A binder for this site on a 2Fe-2S ferredoxin from Pseudomonadota faced a problem of mixed chemistry. Exposed methionine and phenylalanine side chains sat among the carboxylates of a short acidic helix, with loops offering backbone polar groups on either side. Covering the greasy part meant approaching charged and polar groups too, and those are costly to take out of water unless they get a new partner.

The target sequence: MVKITFVQPDGSQQVVDATPGMTVMEAAKANLVPGIEAECGGACACATCHVYVDPEWREKTGEPSEMEEDMLDFAFDVREESRLSCQIKVTEELDGLVVRVPEKQF

The starting design, a helical minibinder of 94 residues: SLKLFAFYLKKLKNVLHKILYKYRKYFKSEKIFKMFENALKLFMQMKIMKLYNIIQEADKNGESDEYVKKKYNEILPEIYAASEKIFNIYKKLQ

The two are predicted to dock like this:
Amino acid sequence: MVKITFVQPDGSQQVVDATPGMTVMEAAKANLVPGIEAECGGACACATCHVYVDPEWREKTGEPSEMEEDMLDFAFDVREESRLSCQIKVTEELDGLVVRVPEKQF
Amino acid sequence: SLKLFAFYLKKLKNVLHKILYKYRKYFKSEKIFKMFENALKLFMQMKIMKLYNIIQEADKNGESDEYVKKKYNEILPEIYAASEKIFNIYKKLQ
């Protein structure tokens, strides 16, 4: 099992268990993490699974694909650390991953 | 196909930036321009989802790429019309 911490805008944290092979979005939804809507169900057809990935994790999460980058242009409050959590596959290397939930998805 | 969706997603990203470039000069307040931008993004996300579903259905039914292009060309005027309406709403806040 891989542990992922979701940090809310107010600073509160929720640590969830995720299975390698699922996505960060799937882990968030299975654990009812507030603020990750994922309207398209992870198809990369919406930007409502938007999260911020802390800089220390950037190498291990990989880089966004061109399609993810294009979709991120439609996200609310896009930053350099922005990712779509449906595009981050959980791996053993991501144990202890910290992501921050945006204030709004829309 | 996913490849076809990626093609139109890139086109719609370019449309977003074209619209933002067109209207940027009419906003004095960065805050209000950001509100316009966010409202436009929300509307366009709904249209992107619609197009995704159209492409998925077209793949299922064996529809051509020309069928999808036709649907895209129906969506595009809706985006431009909505951008003008959204602009007028937020411009009045200045």

All structures and outcomes here were computed by a model, and none was tested experimentally.

The binder used two helices to cover the site. Helix 1 lay along target E66, M67, D70, M71, D73 and F74, while helix 2 also met M71 and F74 and reached into the surrounding loops. Each variant was made from the best design up to that point, which I call the parent sequence, and was compared with it.

The first variant was K10R/E74I. Binder K10, on helix 1, lay against target E66 and formed salt bridges with E66 and D70, whereas binder E74, on helix 3, had no lasting contact with the target. Predicted affinity increased, and this became the parent sequence. R10 kept both salt bridges and now rested against D70, while I74 stayed clear of the target. The broad guanidinium group of arginine may have suited the neighbouring carboxylates better, but E74I could have acted through the binder's own fold, and the two mutations were not separated.

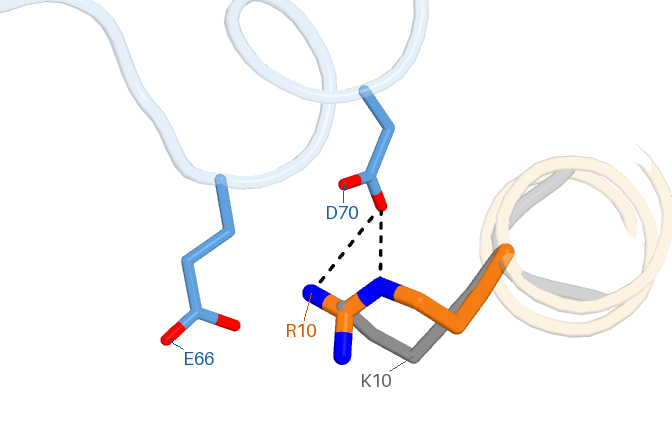
K10R beside target E66 and D70, with the old side chain in gray, the new one in orange and target residues in blue. Here and below, any dashes link polar atoms that lie close in one sampled model; a bond that most other predictions lack is treated as absent in the text.

R10E reversed the charge of the residue that now bridged target E66 and D70. It came out behind in the prediction. The glutamate only grazed D70, both salt bridges were gone, and binder L9 lost touch with target F74. The likely cause was that a carboxylate facing other carboxylates replaced attraction with repulsion.

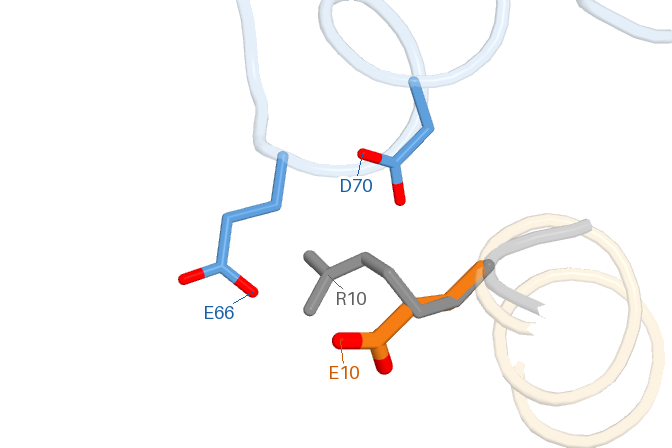
R10E shown with target E66 and D70.

F5L/R10Q neutralized that same arginine and shrank binder F5, a helix 1 residue that sat against target A45 and M67. Predicted affinity decreased sharply. L5 still reached both partners, but Q10 merely brushed E66 and D70, and binder L2 came away from M67. Glutamine can form hydrogen bonds but not salt bridges, so the missing charge plausibly contributed, although the loss could not be divided between the two mutations.

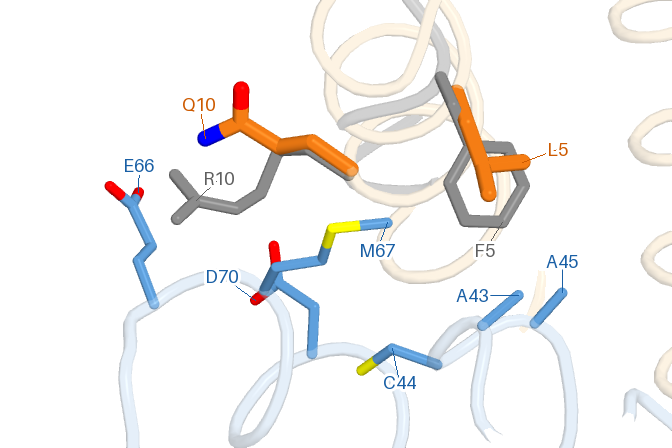
F5L and R10Q with target residues including A45, E66, M67 and D70.

About a turn further along helix 1, K13H replaced a lysine that lay across target D70 and D73 and formed a salt bridge with D70. This variant finished far behind the parent sequence in the prediction. Histidine touched both aspartates and hydrogen bonded to D73, but the salt bridge disappeared, as did the contact between binder L9 and target F74. A shorter, mostly neutral side chain was probably a poor substitute for a flexible cation at such an acidic spot.

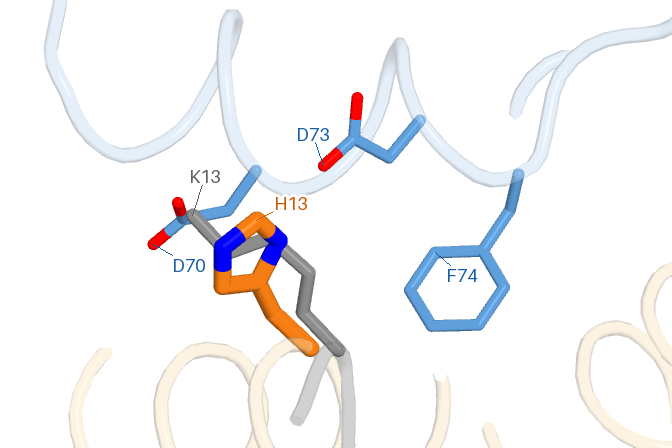
K13H next to target D70, D73 and F74.

K13R exchanged the same lysine, with its salt bridge to target D70, for arginine. Predicted affinity was essentially unchanged, so K13 stayed. R13 formed salt bridges with both D70 and D73 and also reached target F74. The added contacts may have been offset by the cost of desolvating and ordering the groups involved. Taken with the histidine result, this suggested that a long, positively charged side chain mattered more than which one it was.

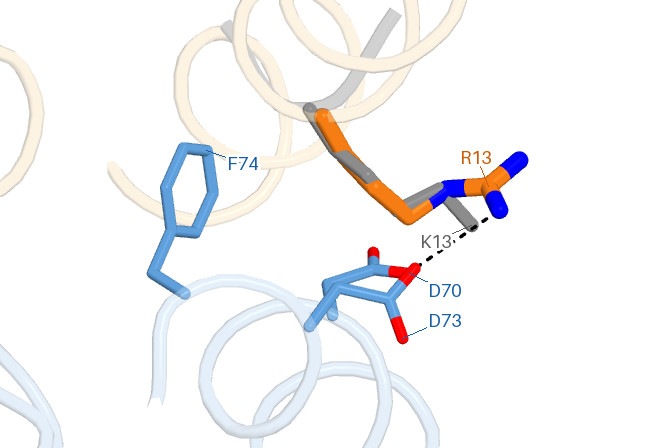
K13R next to target D70, D73 and F74.

F5I/L9H altered two hydrophobic residues on helix 1. Binder F5 had covered target A45 and M67, and binder L9 had nestled among M67, D70, M71 and F74. There was a large decrease in predicted affinity. The model could not place this variant on the target with confidence, so there were no new contacts to interpret. Putting a polar imidazole into the middle of the hydrophobic patch was a reasonable suspect, though the β-branched isoleucine may also have fitted the helix poorly.

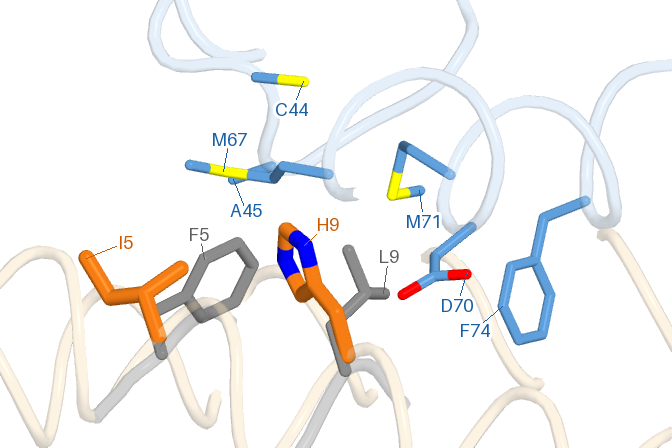
L9H and F5I with target residues including A45, M67, M71 and F74.

A6M lengthened a small helix 1 residue that touched target M67. In the prediction it came out far behind. M6 still touched M67, and the contacts did not explain the loss. One possibility was that alanine allowed a close approach of the two helices that a longer side chain disturbed, however well its hydrophobicity matched.

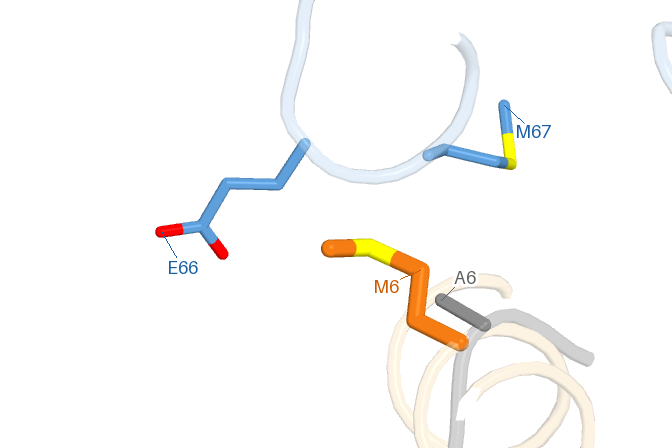
A6M beside target E66 and M67.

On helix 2, Q45R changed a glutamine that leaned on target F74 and hydrogen bonded to the backbone of target A47 and F74. The variant came out ahead in the prediction, and Q45R joined K10R/E74I in the parent sequence. R45 kept its interactions with F74, traded the A47 hydrogen bond for one to the backbone of target Q105, and added packing against M71. Binder K41 also gained contact with target F76. Arginine seemed to suit this mixed environment because its aliphatic stem could lie on hydrophobic side chains while its tip reached backbone carbonyls.

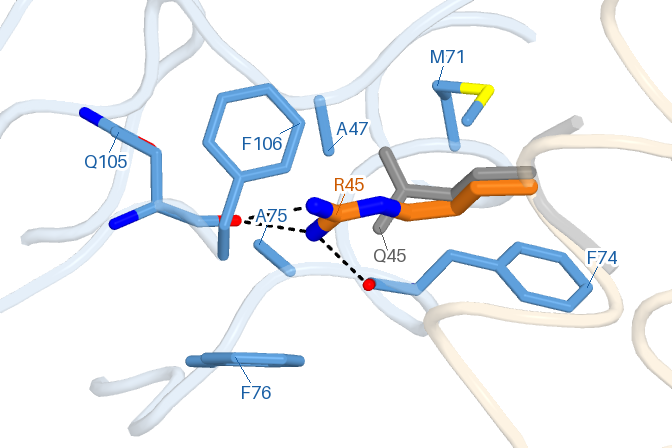
Q45R among target residues including A47, M71, F74 and Q105.

F5Y/Y52W enlarged two aromatic residues, binder F5 against target A45 and M67, and binder Y52, on helix 2, against target A43 and A45. Predicted affinity held about level, and neither mutation was kept. Both new rings retained the old partners, and Y5 added a hydrogen bond to the backbone of target C44, while binder L9 lost contact with F74. This edge of the site apparently had room for larger rings, although a gain from one mutation could have masked a loss from the other.

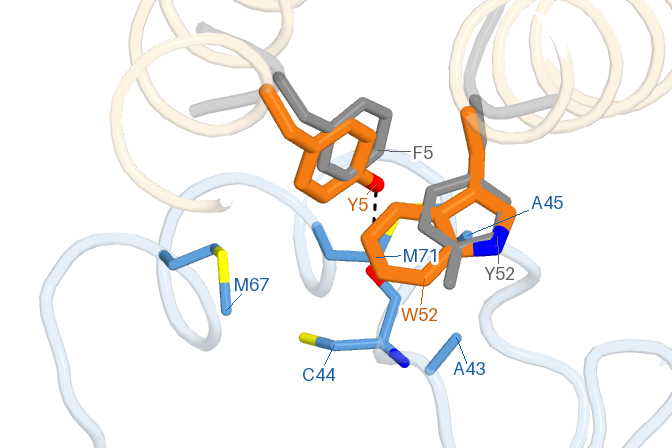
F5Y and Y52W with target residues including A43, C44, A45 and M67.

L12I/R45K combined two conservative mutations. Binder L12, on helix 1, only skimmed target F74, while binder R45 lay on M71 and F74 and bonded to the backbone of F74 and Q105. Predicted affinity decreased greatly. I12 now sat against F74, and K45 kept the packing and the Q105 bond but lost the bond to F74. Nearby, binder K41 lost its hold on target A75 and F76, and L9 left F74, though binder I48 gained contact with target A45. Lysine's single ammonium group may have been unable to span the carbonyls as arginine did, but a contribution from L12I could not be excluded.

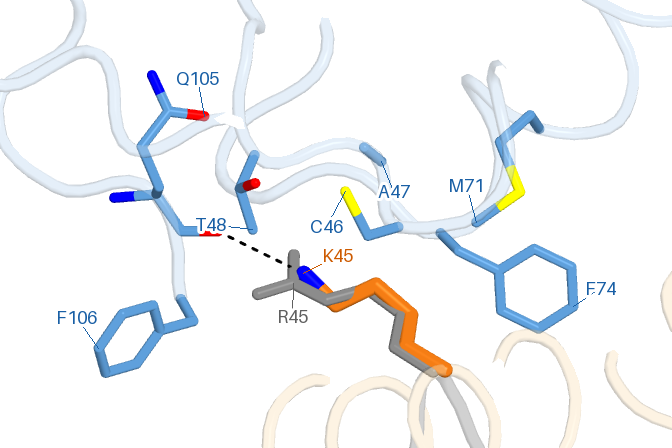
R45K among target residues including M71, F74 and Q105.

S1D placed a negative charge at the binder's N-terminus, where serine made no persistent contact with the target. The prediction put it about even with the parent sequence, which was retained. Aspartate made no steady contact either, and was presumably too far from the acidic patch to be repelled much.

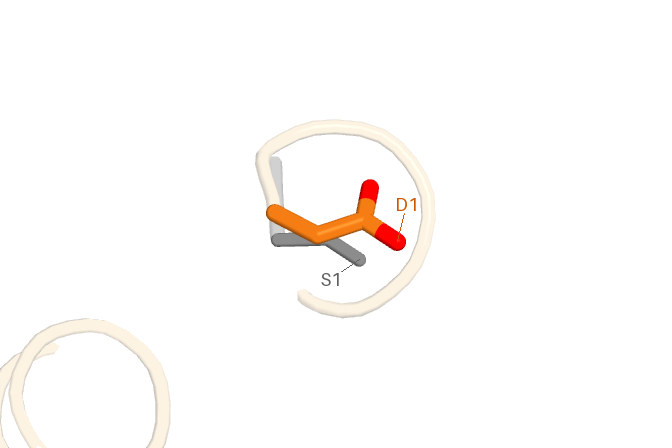
S1D, with no target residue close enough to be drawn.

Y8H replaced a helix 1 tyrosine that had no regular partner on the target. Predicted affinity barely moved, and the mutation was not carried forward. H8 also stayed out of the interface, so even on a binding helix, a position that did not engage the target appeared tolerant.

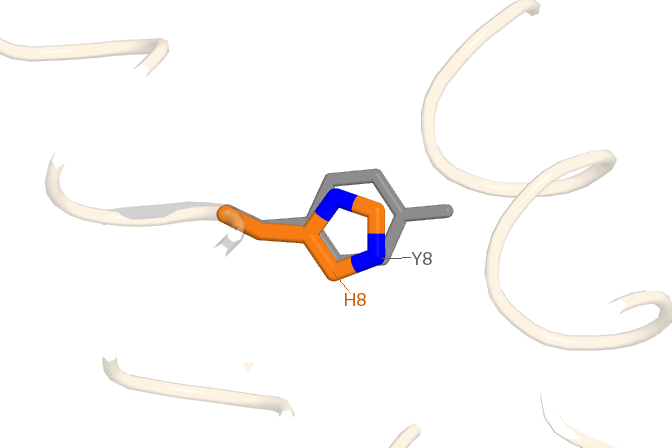
Y8H, with no target residue near enough to show.

A6Q/R45Q enlarged the binder alanine beside target M67 and restored glutamine in place of the arginine that contacted target M71, F74 and Q105. The pair came out far behind in the prediction. Q6 still touched M67, but binder L9 no longer did, and Q45 kept only its packing and backbone hydrogen bond with F74. Undoing Q45R probably accounted for part of the loss. Its size, together with the A6M result, suggested that bulk at position 6 added to it.

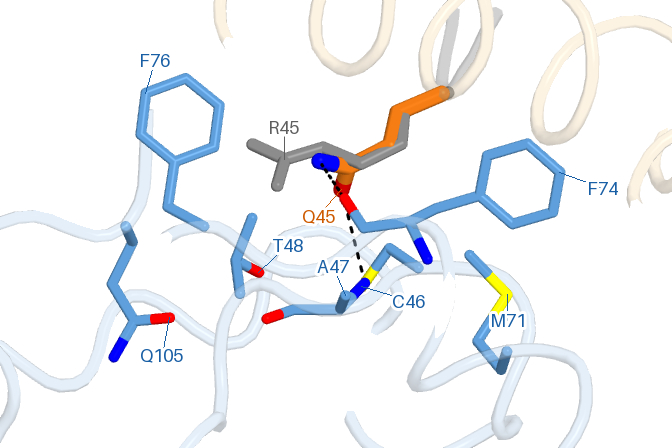
R45Q among target residues including M71, F74 and Q105.

K13G/L16P changed neighbouring turns of helix 1. Binder K13 had paired with target D70 and touched D73 and F74, and binder L16 had rested on D73 and F74. Predicted affinity decreased steeply, and no reliable bound arrangement emerged. Glycine removed the charged side chain and favors helices poorly, while proline lacks the amide hydrogen needed for helical hydrogen bonding. The pair may well have damaged the helix itself along with its contacts.

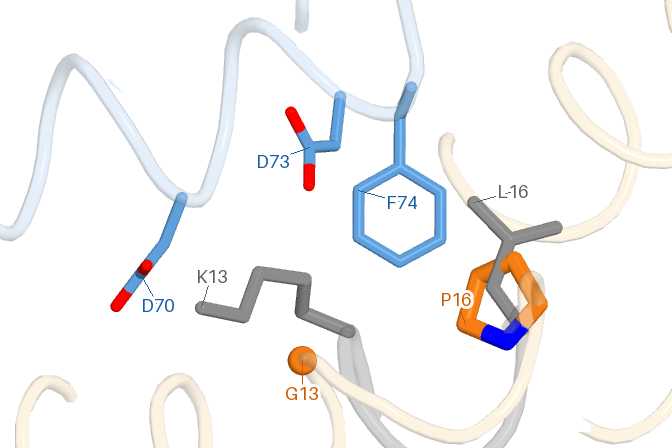
K13G and L16P laid onto the earlier design's pose, with target D70, D73 and F74.

L42I swapped in an isomer of the helix 2 leucine that lay against target F76 and F106. It came out neither ahead nor behind in the prediction, and leucine stayed. I42 reached both rings, and binder M49 picked up a contact with target A45. Either branching pattern seemed able to supply the hydrophobic surface needed there.

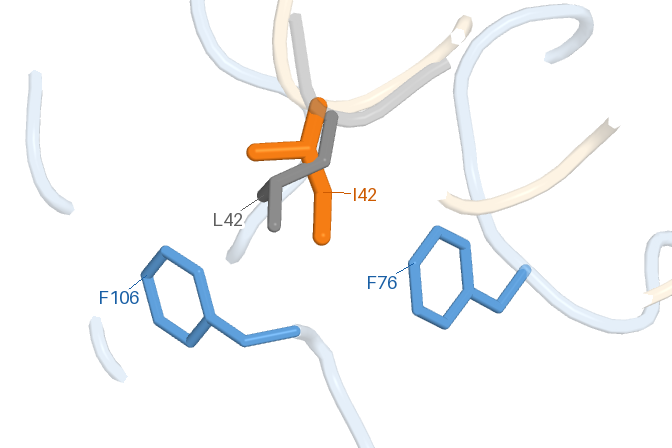
L42I beside target F76 and F106.

Near the start of helix 1, L2F put a ring in place of a leucine that touched target M67. Predicted affinity remained much the same, leaving the parent sequence as it was. F2 touched the same methionine and found no new partner, so the extra surface probably had little to cover at this rim of the interface.

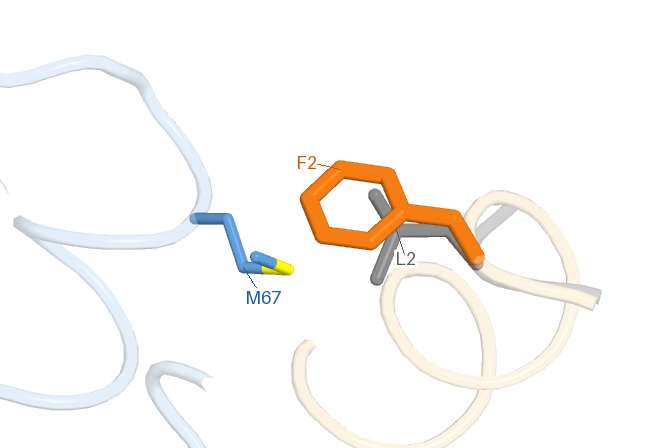
L2F beside target M67.

L42N replaced the binder leucine against target F76 and F106 with a polar residue of similar size. Predicted affinity decreased. N42 kept contact with F106, but both it and binder K41 lost F76, while binder R45 gained a hydrogen bond to the backbone of target C46. Since isoleucine had been tolerated, the simplest reading was that these aromatic rings were better served by a nonpolar neighbour.

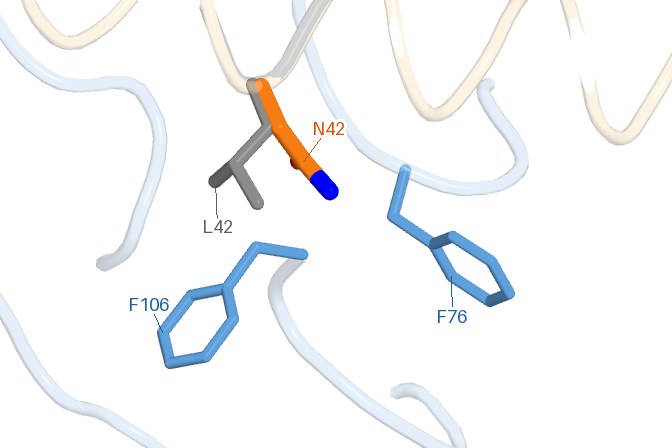
L42N beside target F76 and F106.

F5G removed the binder side chain that covered target A45 and M67. This variant fell behind the parent sequence in the prediction. Glycine lost A45 and made only glancing contact with M67. The missing hydrophobic cover was the likely cause, perhaps compounded by a more flexible helix.

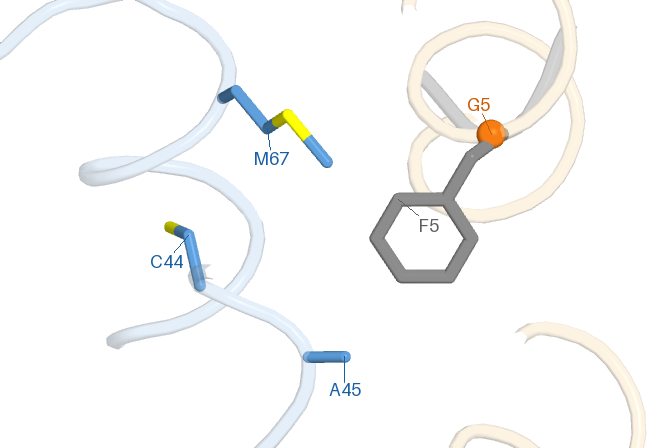
F5G with target C44, A45 and M67.

The best design overall was K10R/E74I/Q45R, which came out far ahead of the starting design in the prediction and had a confidently modelled interface.

Its sequence: SLKLFAFYLRKLKNVLHKILYKYRKYFKSEKIFKMFENALKLFMRMKIMKLYNIIQEADKNGESDEYVKKKYNIILPEIYAASEKIFNIYKKLQ

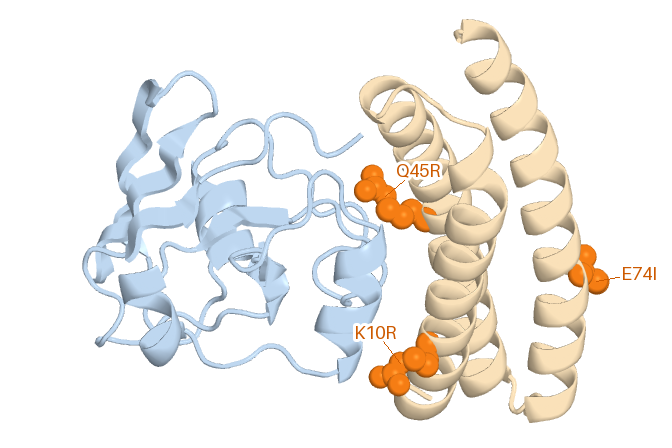
The whole final complex, with the target in pale blue, the binder in pale orange and the side chains that differ from the start as orange spheres.

For this target, the predictions favored a hydrophobic centre bordered by long cationic side chains. Binder F5, L9, L16, M44 and I48 covered the patch formed by target M67, M71 and F74, although L9 and L16 were only changed alongside other residues, and M44 and I48 were never varied. Position 5 did best with an aromatic ring, and position 42 with leucine or isoleucine against target F76 and F106. Along the target's acidic helix, the predictions favored a positive charge at binder position 10, facing E66 and D70, and lysine or arginine at 13, facing D70 and D73. At binder position 45 they favored arginine, which combined packing with backbone hydrogen bonds and was the only mutation to increase predicted affinity on its own.

The changes to avoid, as judged by predicted affinity, were removing or reversing the charge at binder positions 10 and 13, enlarging A6, stripping the side chain from position 5 and making position 42 polar. Variants carrying histidine at 9, lysine at 45, or glycine and proline within helix 1 also fared badly, though that evidence came from paired mutations. Larger rings at binder positions 2, 5 and 52 brought no predicted gain, and neither did mutations at the noncontacting positions 1 and 8.